# Fitting a helical minibinder to an HMA domain

The target is an HMA domain-containing protein from a Gammaproteobacteria bacterium: MQAMKFRVVNVKCDGCAANIRDGLGNVEGVSQVSVDVASGDVEVHGDTLARGVLIARLAELGYPPSSS

The starting minibinder has 93 residues: SRMAEMIIARYHAIAGAAQSMIHTGRASRRSVRLIARMLQRMIRRLRRALRYLRRLLSRRVQRQFRSMRRSARNLLRALVRKFGLRGFRLRRR

This is the structural model for those sequences.
Amino acid sequence: MQAMKFRVVNVKCDGCAANIRDGLGNVEGVSQVSVDVASGDVEVHGDTLARGVLIARLAELGYPPSSS
Amino acid sequence: SRMAEMIIARYHAIAGAAQSMIHTGRASRRSVRLIARMLQRMIRRLRRALRYLRRLLSRRVQRQFRSMRRSARNLLRALVRKFGLRGFRLRRR
């Protein structure tokens, strides 16, 4: 079981959080996604997670994660 | 422009994932197909931006978009060839 954290800067509402959860939840290996709207923190739990694929999916959904 | 910045960021994320898959040869078919679909959409978006939104883009950004489109096409071809994907077709131009 792995966890990966990302910070996104343009999450402004519960609808944005739902889109992120749904979009990431369909990626292979993902078991759970949590999104904190206030901070922009996205946490992904699962097995055999590929960080690059999750970053690409986030960016395509319109929420490219910030570096550092 | 903010639109151009978002497109560039999206391209880099997708291209990075594709390049890693091509370099290592280690990725599930589902993940490879997902990235390939993203590349197709990126190619289409770049073509449309260059055709319909050119006046909103600086010459430097236009050159960057053309380069990115070429790269995305090459990456998609490489993924298709390396992983035996079906159902992906590219326009010649």
């Amino acid at each position: 079981m792995q966890a990966m954290k990302f910070r996104v800067v343009n999450v402004k509402c519960d609808g944005c959080a739902a889109n992120i959860r749904d979009g990431l939840g369909n990626v292979e290996g993902v078991s759970q996604v949590s999104v904190d709207v206030a901070s922009g923190d996205v946490e992904v739990h699962g097995d055999t997670l590929a960080r690059g694929v999750l970053i690409a999916r986030l960016a395509e959904l319109g929420y490219p994660p910030s570096s550092s | 422009s903010r639109m151009a910045e978002m497109i560039i960021a999206r391209y880099h994320a997708i291209a990075g994932a594709a390049q890693s898959m091509i370099h290592t040869g280690r990725a599930s078919r589902r993940s490879v197909r997902l990235i390939a679909r993203m590349l197709q959409r990126m190619i289409r978006r770049l073509r449309r931006a260059l055709r319909y939104l050119r006046r909103l883009l600086s010459r430097r950004v236009q050159r960057q978009f053309r380069s990115m489109r070429r790269s995305a096409r090459n990456l998609l071809r490489a993924l298709v060839r390396k992983f035996g994907l079906r159902g992906f077709r590219l326009r010649r131009r």

The site centres on a target helix carrying Ile55, Ala56, Arg57 and Glu60, with the target's loop residues Glu28, Gly62 and Pro64 nearby. The binder meets this mix of nonpolar and charged surface with its first two helices and the loop between them.

Every structure and outcome here is a computed prediction about the interface, not a measurement. Each candidate is compared with its parent, the best design so far, and residues belong to the binder unless marked as the target's.

## The connecting loop and helix 1

Q: What does Ser28→Leu do in the connecting loop?

A: This candidate is expected to be a much weaker binder and is dropped. Ser28 hydrogen-bonds to target Glu28, whereas the leucine version has no reliable placement on the target. A larger, oily side chain may be a poor neighbour for that carboxylate.

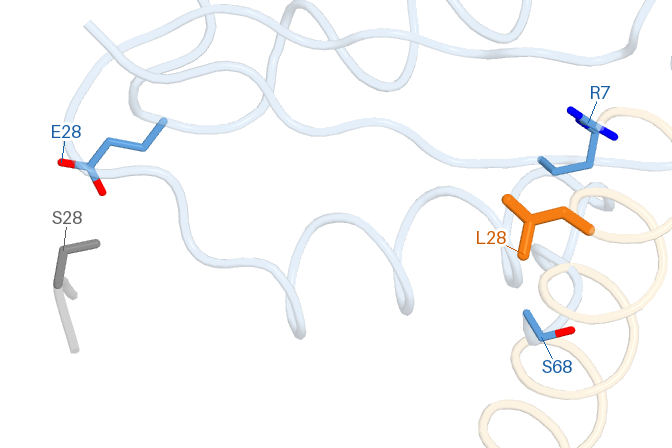
Ser28→Leu is laid onto the parent's pose, with the old side chain in gray, the new one in orange, and target Arg7, Glu28 and Ser68 in blue. The close-ups each come from a single predicted structure, whose polar contacts are dashed; the text goes by what most predictions agree on, which may be fewer bonds.

Q: How does helix 1 respond to Ala9→Arg?

A: The mutation is predicted to be tolerated, with no real gain, so the parent stays. Arginine rests against target Pro64 as alanine does, though Met6 loses contact with target Gly62. Position 9 seems to have room for a longer side chain.

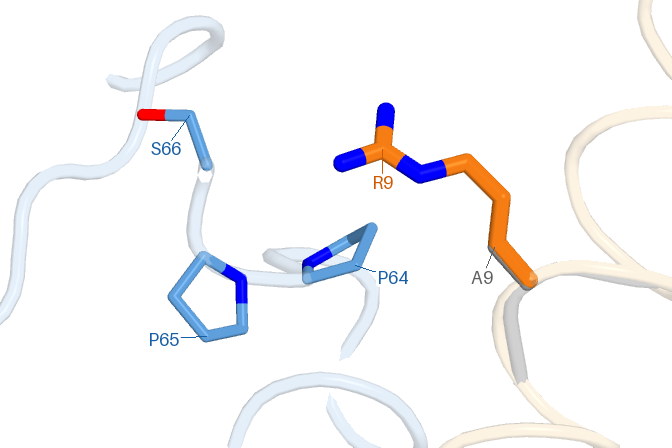
Ala9→Arg appears beside target Pro64, Pro65 and Ser66.

Q: What about Met21→Leu, farther along that helix?

A: It is predicted to be highly damaging, and methionine stays. Either side chain only grazes target Val53, but with leucine, Met6 loses target Gly62 and Ala9 loses target Pro64. The local contact does not explain the penalty. Branched leucine might change how helix 1 sits.

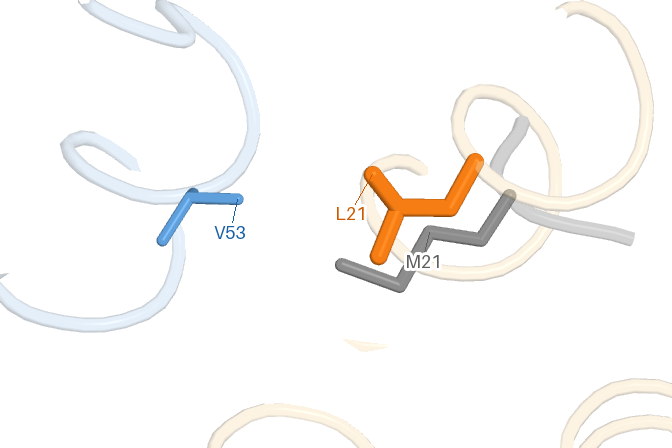
Met21→Leu is shown with target Val53.

## The paired helices and target Glu60

Q: How do Arg10→His in helix 1, Ser28→Ile in the loop and Arg30→Gln in helix 2 fare together?

A: The result is expected to be a far weaker binder and is set aside. In the parent, Arg10 lies against target Glu60, while Ser28 and Arg30 meet target Glu28. The candidate finds no convincing bound arrangement. An oily residue at position 28 is again a suspect, but the mutations cannot be separated.

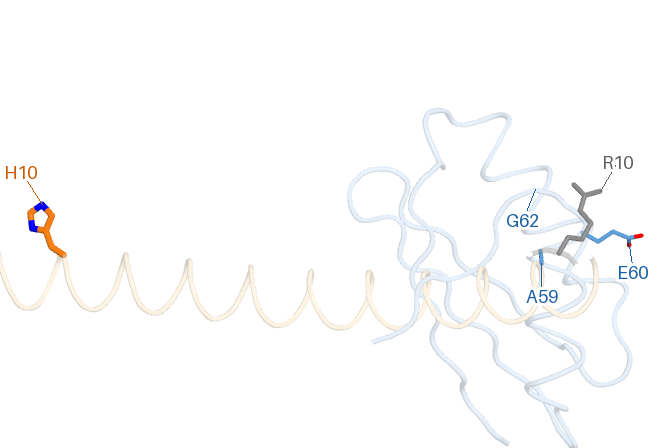
Arg10→His is overlaid on the parent's pose near target Ala59, Glu60 and Gly62.

Q: What follows from Met6→Ile in helix 1, with Ser31→Val and Arg41→Leu in helix 2?

A: This set is predicted to be severely damaging, and the parent stands. Before the change, Met6 touches target Gly62, Ser31 brushes target Glu28 and Val53, and Arg41 forms a salt bridge with target Glu60. Afterwards the binder's position is uncertain. Leucine cannot make that charge pair, which may contribute.

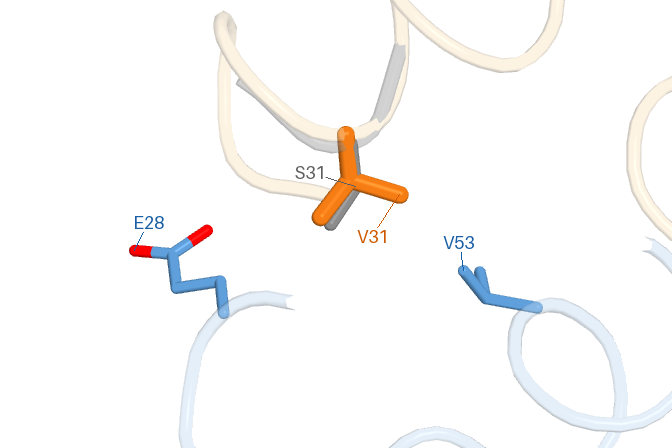
Ser31→Val is placed on the parent's pose beside target Glu28 and Val53.

Q: And Ala13→Gly in helix 1, with Leu34→Arg and Arg41→Trp in helix 2?

A: A much weaker binder is expected, so none is kept. The parent's Ala13 sits against target Ile55, and Leu34 lightly touches target Val27 and Val53. No dependable complex emerges for the candidate. Glycine can loosen a helix, Arg34 brings charge to a nonpolar patch, and tryptophan forfeits the salt bridge. Any of these could matter.

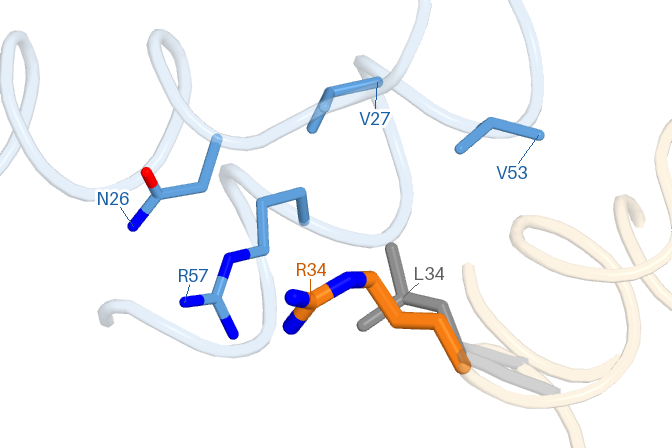
Leu34→Arg is overlaid on the parent's pose among target Asn26, Val27, Val53 and Arg57.

Q: What happens with an aromatic residue on each helix, Ile14→Tyr and Ile35→Trp?

A: The pair is predicted to be very damaging and is discarded. Both isoleucines skim target Ala56, and their replacements leave the binding geometry unresolved. The space over the target helix may be too shallow for one or both rings.

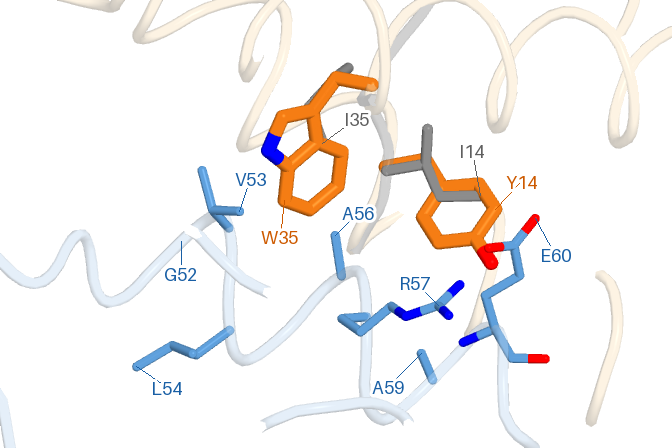
Ile14→Tyr and Ile35→Trp are laid onto the parent's pose, with target residues including Val53, Ala56 and Glu60.

Q: How does helix 2 take Ile35→Gln with Arg41→Glu?

A: This candidate is expected to bind far more weakly, leaving the parent unchanged. Ile35 lies near target Ala56, and Arg41 pairs with target Glu60 despite the like charge of target Arg57 close by. Glutamate could in principle favor that arginine, but it could also repel target Glu60. With no trustworthy pose and a second mutation present, the cause stays open.

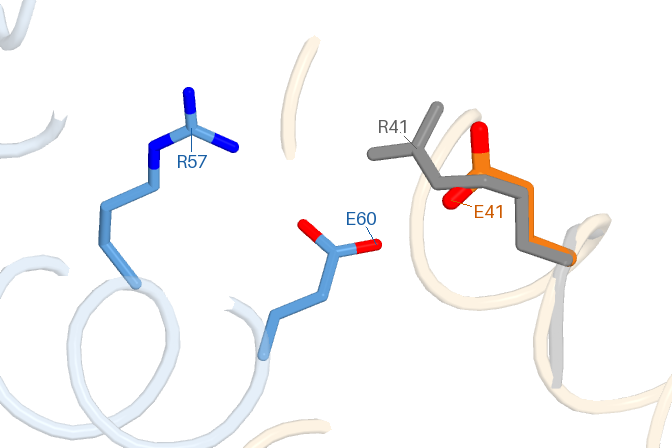
Arg41→Glu is shown on the parent's pose with target Arg57 and Glu60.

Q: What does Arg10→Gln do by itself?

A: It is predicted to be advantageous, and this candidate becomes the parent. Where arginine leans on target Glu60, glutamine contacts both target Ala59 and Glu60 and hydrogen-bonds to the backbone of that alanine. The shorter, neutral amide appears to suit this spot better than a positive charge, even beside an acidic residue.

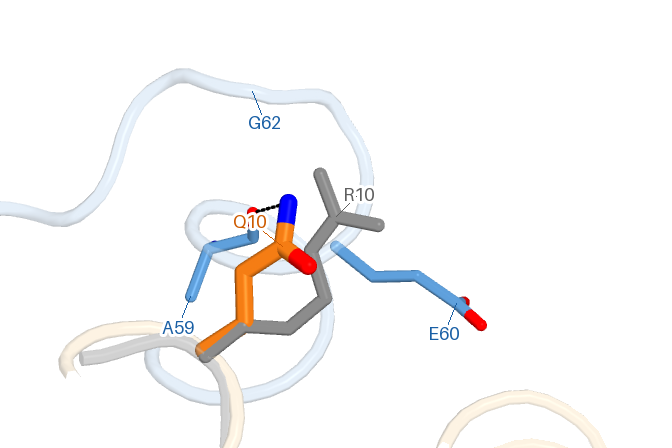
Arg10→Gln appears with target Ala59, Glu60 and Gly62.

## Around target Val53 and Ala56

Q: What comes of Ala13→Ser and Ala17→Pro in helix 1, plus Ser31→Thr in helix 2?

A: Together they are predicted to be highly damaging and are not retained. In the new parent, Ala13 meets target Ile55, Ala17 meets target Gly52, and Ser31 hydrogen-bonds to target Glu28. The candidate cannot be placed with confidence. Proline disrupts helical backbone hydrogen bonding, making it a plausible but unproven cause.

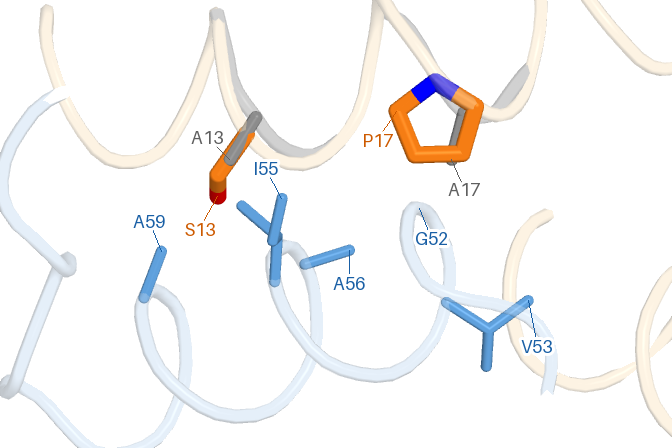
Ala13→Ser and Ala17→Pro are overlaid on the parent's pose near target Gly52, Val53, Ile55, Ala56 and Ala59.

Q: How do Ser31→Ala, Met38→Phe and Arg41→Gln affect helix 2?

A: They are expected to make a much weaker binder, so the parent remains. Alanine cannot keep serine's hydrogen bond to target Glu28, nor glutamine the salt bridge to target Glu60. A rigid ring also replaces the flexible methionine lying across target Ala56, Arg57 and Glu60. Each change might help explain why no clear binding mode appears.

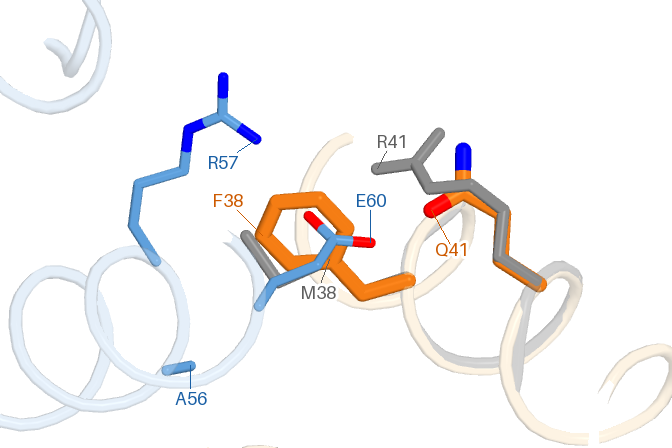
Met38→Phe and Arg41→Gln are placed on the parent's pose beside target Ala56, Arg57 and Glu60.

Q: What about Ile22→Val in helix 1 with Ser31→Asn in helix 2?

A: This candidate is expected to be a stronger binder, and both mutations carry forward. Position 22 has no lasting target contact in either form. Asn31 trades serine's hydrogen bond to target Glu28 for packing against target Val53, while Arg30 gains a hydrogen bond to the backbone of target Asn26. The contacts point toward asparagine, although an indirect effect of valine is possible.

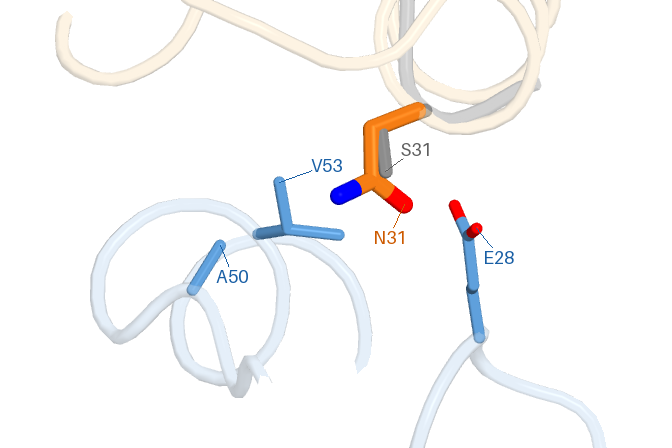
Ser31→Asn is shown with target Glu28, Ala50 and Val53.

Q: Where do Asn31→Gln and Met38→Tyr, both in helix 2, lead?

A: The combination is predicted to be severely damaging and is dropped. The parent sets Asn31 against target Val53 and Met38 across target Ala56, Arg57 and Glu60, but the candidate's placement is unreliable. A ring at position 38 again accompanies a large loss, though glutamine's extra length could also be responsible.

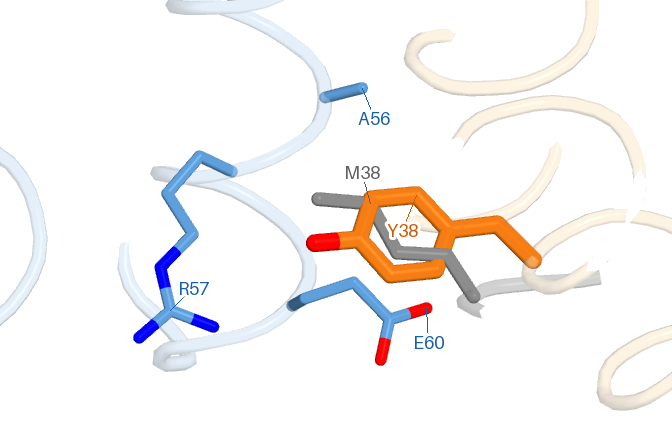
Met38→Tyr appears beside target Ala56, Arg57 and Glu60.

## Helix 3 and the flanks of the site

Q: What is the effect of Ala72→Leu in helix 3?

A: It is predicted to be tolerated but about neutral, and alanine is retained. Neither residue makes sustained contact with the target. Elsewhere, Ile14 settles against target Ala56 without an evident benefit.

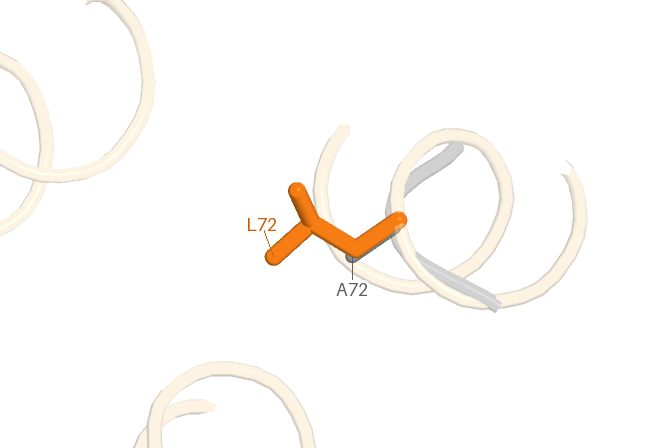
Ala72→Leu is shown with no target residue close enough to draw.

Q: How do Gln10→Glu in helix 1 and Asn31→Leu in helix 2 compare with the parent?

A: They are expected to give a far weaker binder, and both amides stay. Gln10 hydrogen-bonds to the backbone of target Ala59, and Asn31 touches target Val53. The candidate has no well-defined pose. Glutamate lacks the amide's hydrogen-bond donor and may repel target Glu60, while leucine removes a polar group near target Glu28.

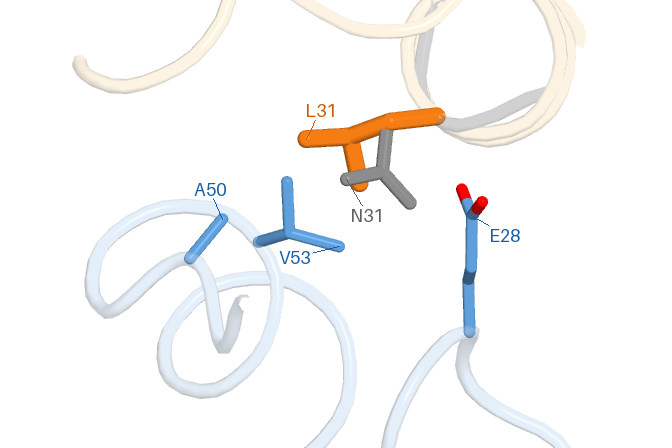
Asn31→Leu is laid onto the parent's pose near target Glu28, Ala50 and Val53.

Q: What happens when helix 1 receives Ala9→Ile, Ala13→Arg and Ala17→Pro?

A: The trio is predicted to be very damaging and is left behind. The binder shifts: position 9 leaves target Pro64, position 13 exchanges packing against target Ile55 for a glancing touch on target Ala59, and position 17 loses its light contacts. Met6, Gln10 and Ser28 also lose interactions with target Gly62, Glu60 and Glu28, respectively. Bulk at 13 or a kink at 17 could plausibly displace the helix.

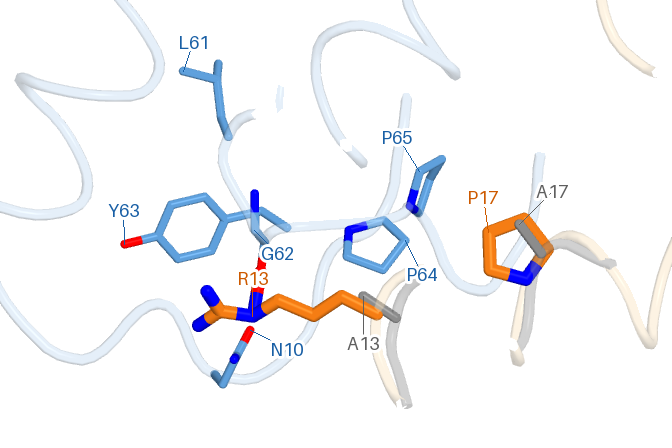
Ala13→Arg and Ala17→Pro are shown with the old binder laid onto the new pose, near target Asn10 and Leu61 through Pro65.

Q: What about Ala9→Leu in helix 1, Ala27→Gly in the loop and Arg48→Phe in helix 2?

A: This set is predicted to be advantageous and gives the new parent. Leu9 only brushes target Pro64, where alanine packs more closely, and positions 27 and 48 have no consistent target contact before or after. Ile14 now reaches target Glu60, and Asn31 hydrogen-bonds to the backbone of target Glu28. Ser28 swaps its hydrogen bond to that glutamate for packing, and Met6 loses target Gly62. The interface seems to resettle, and no single mutation can take the credit.

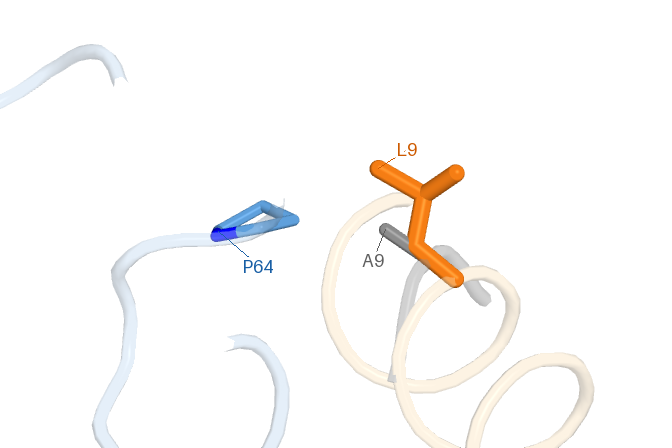
Ala9→Leu appears beside target Pro64.

Q: How does a lysine on each helix, Ala13→Lys and Asn31→Lys, fare?

A: The candidate is expected to be a much weaker binder and is not adopted. In the parent, Ala13 fits against target Ile55, while Asn31 bonds to the backbone of target Glu28 and touches target Val53. With the lysines, no credible bound position emerges. One or both may be too long, whatever attraction target Glu28 offers.

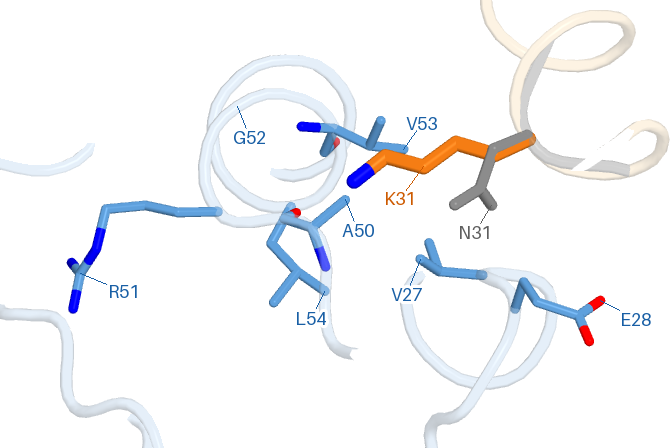
Asn31→Lys is overlaid on the parent's pose, with target residues including Val27, Glu28, Arg51 and Val53.

## The whole interface

The best design carries Ala9→Leu, Arg10→Gln, Ile22→Val, Ala27→Gly, Ser31→Asn and Arg48→Phe. Its interface is confidently modelled, and it is expected to be a much stronger binder than the starting design.

Its sequence is: SRMAEMIILQYHAIAGAAQSMVHTGRGSRRNVRLIARMLQRMIRRLRFALRYLRRLLSRRVQRQFRSMRRSARNLLRALVRKFGLRGFRLRRR

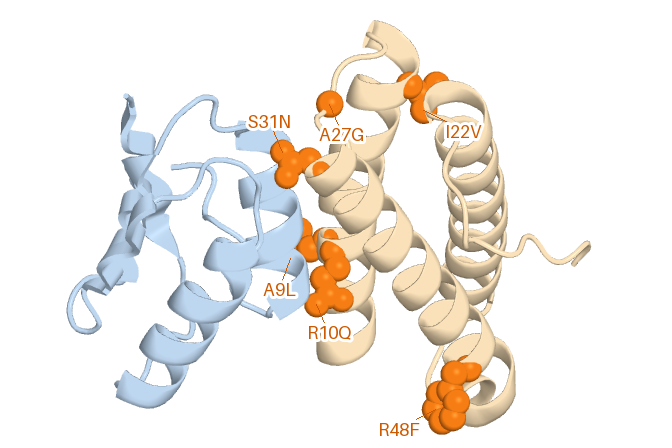
The final complex shows the target in pale blue and the binder in pale orange, with side chains that differ from the start as orange spheres.

For this target, the predictions favor polar side chains that reach its backbone: Gln10 to target Ala59, Arg30 to target Asn26 and Asn31 to target Glu28. Glutamine at 10 has the clearest support, since it is tested alone. Small, polar serine is favored at 28, although its hydrogen bond appears dispensable.

The preferred packing is nonaromatic. Ala13 meets target Ile55, Ile14 meets target Glu60, Leu34 meets target Asn26 and Val27, and Ile35 meets target Val53. Flexible Met38 spans target Ala56, Arg57 and Glu60, Met6 rests on target Pro64, and Arg41 supplies a positive partner for target Glu60. Position 9 allows more variety.

The predictions argue directly against leucine at 21 or 28. More tentatively, because these mutations come in groups, they disfavor proline at 17, long charged residues at 13 or 34, aromatic rings at 14, 35 or 38, an acid at 10, oily or long side chains at 31, and giving up arginine at 41.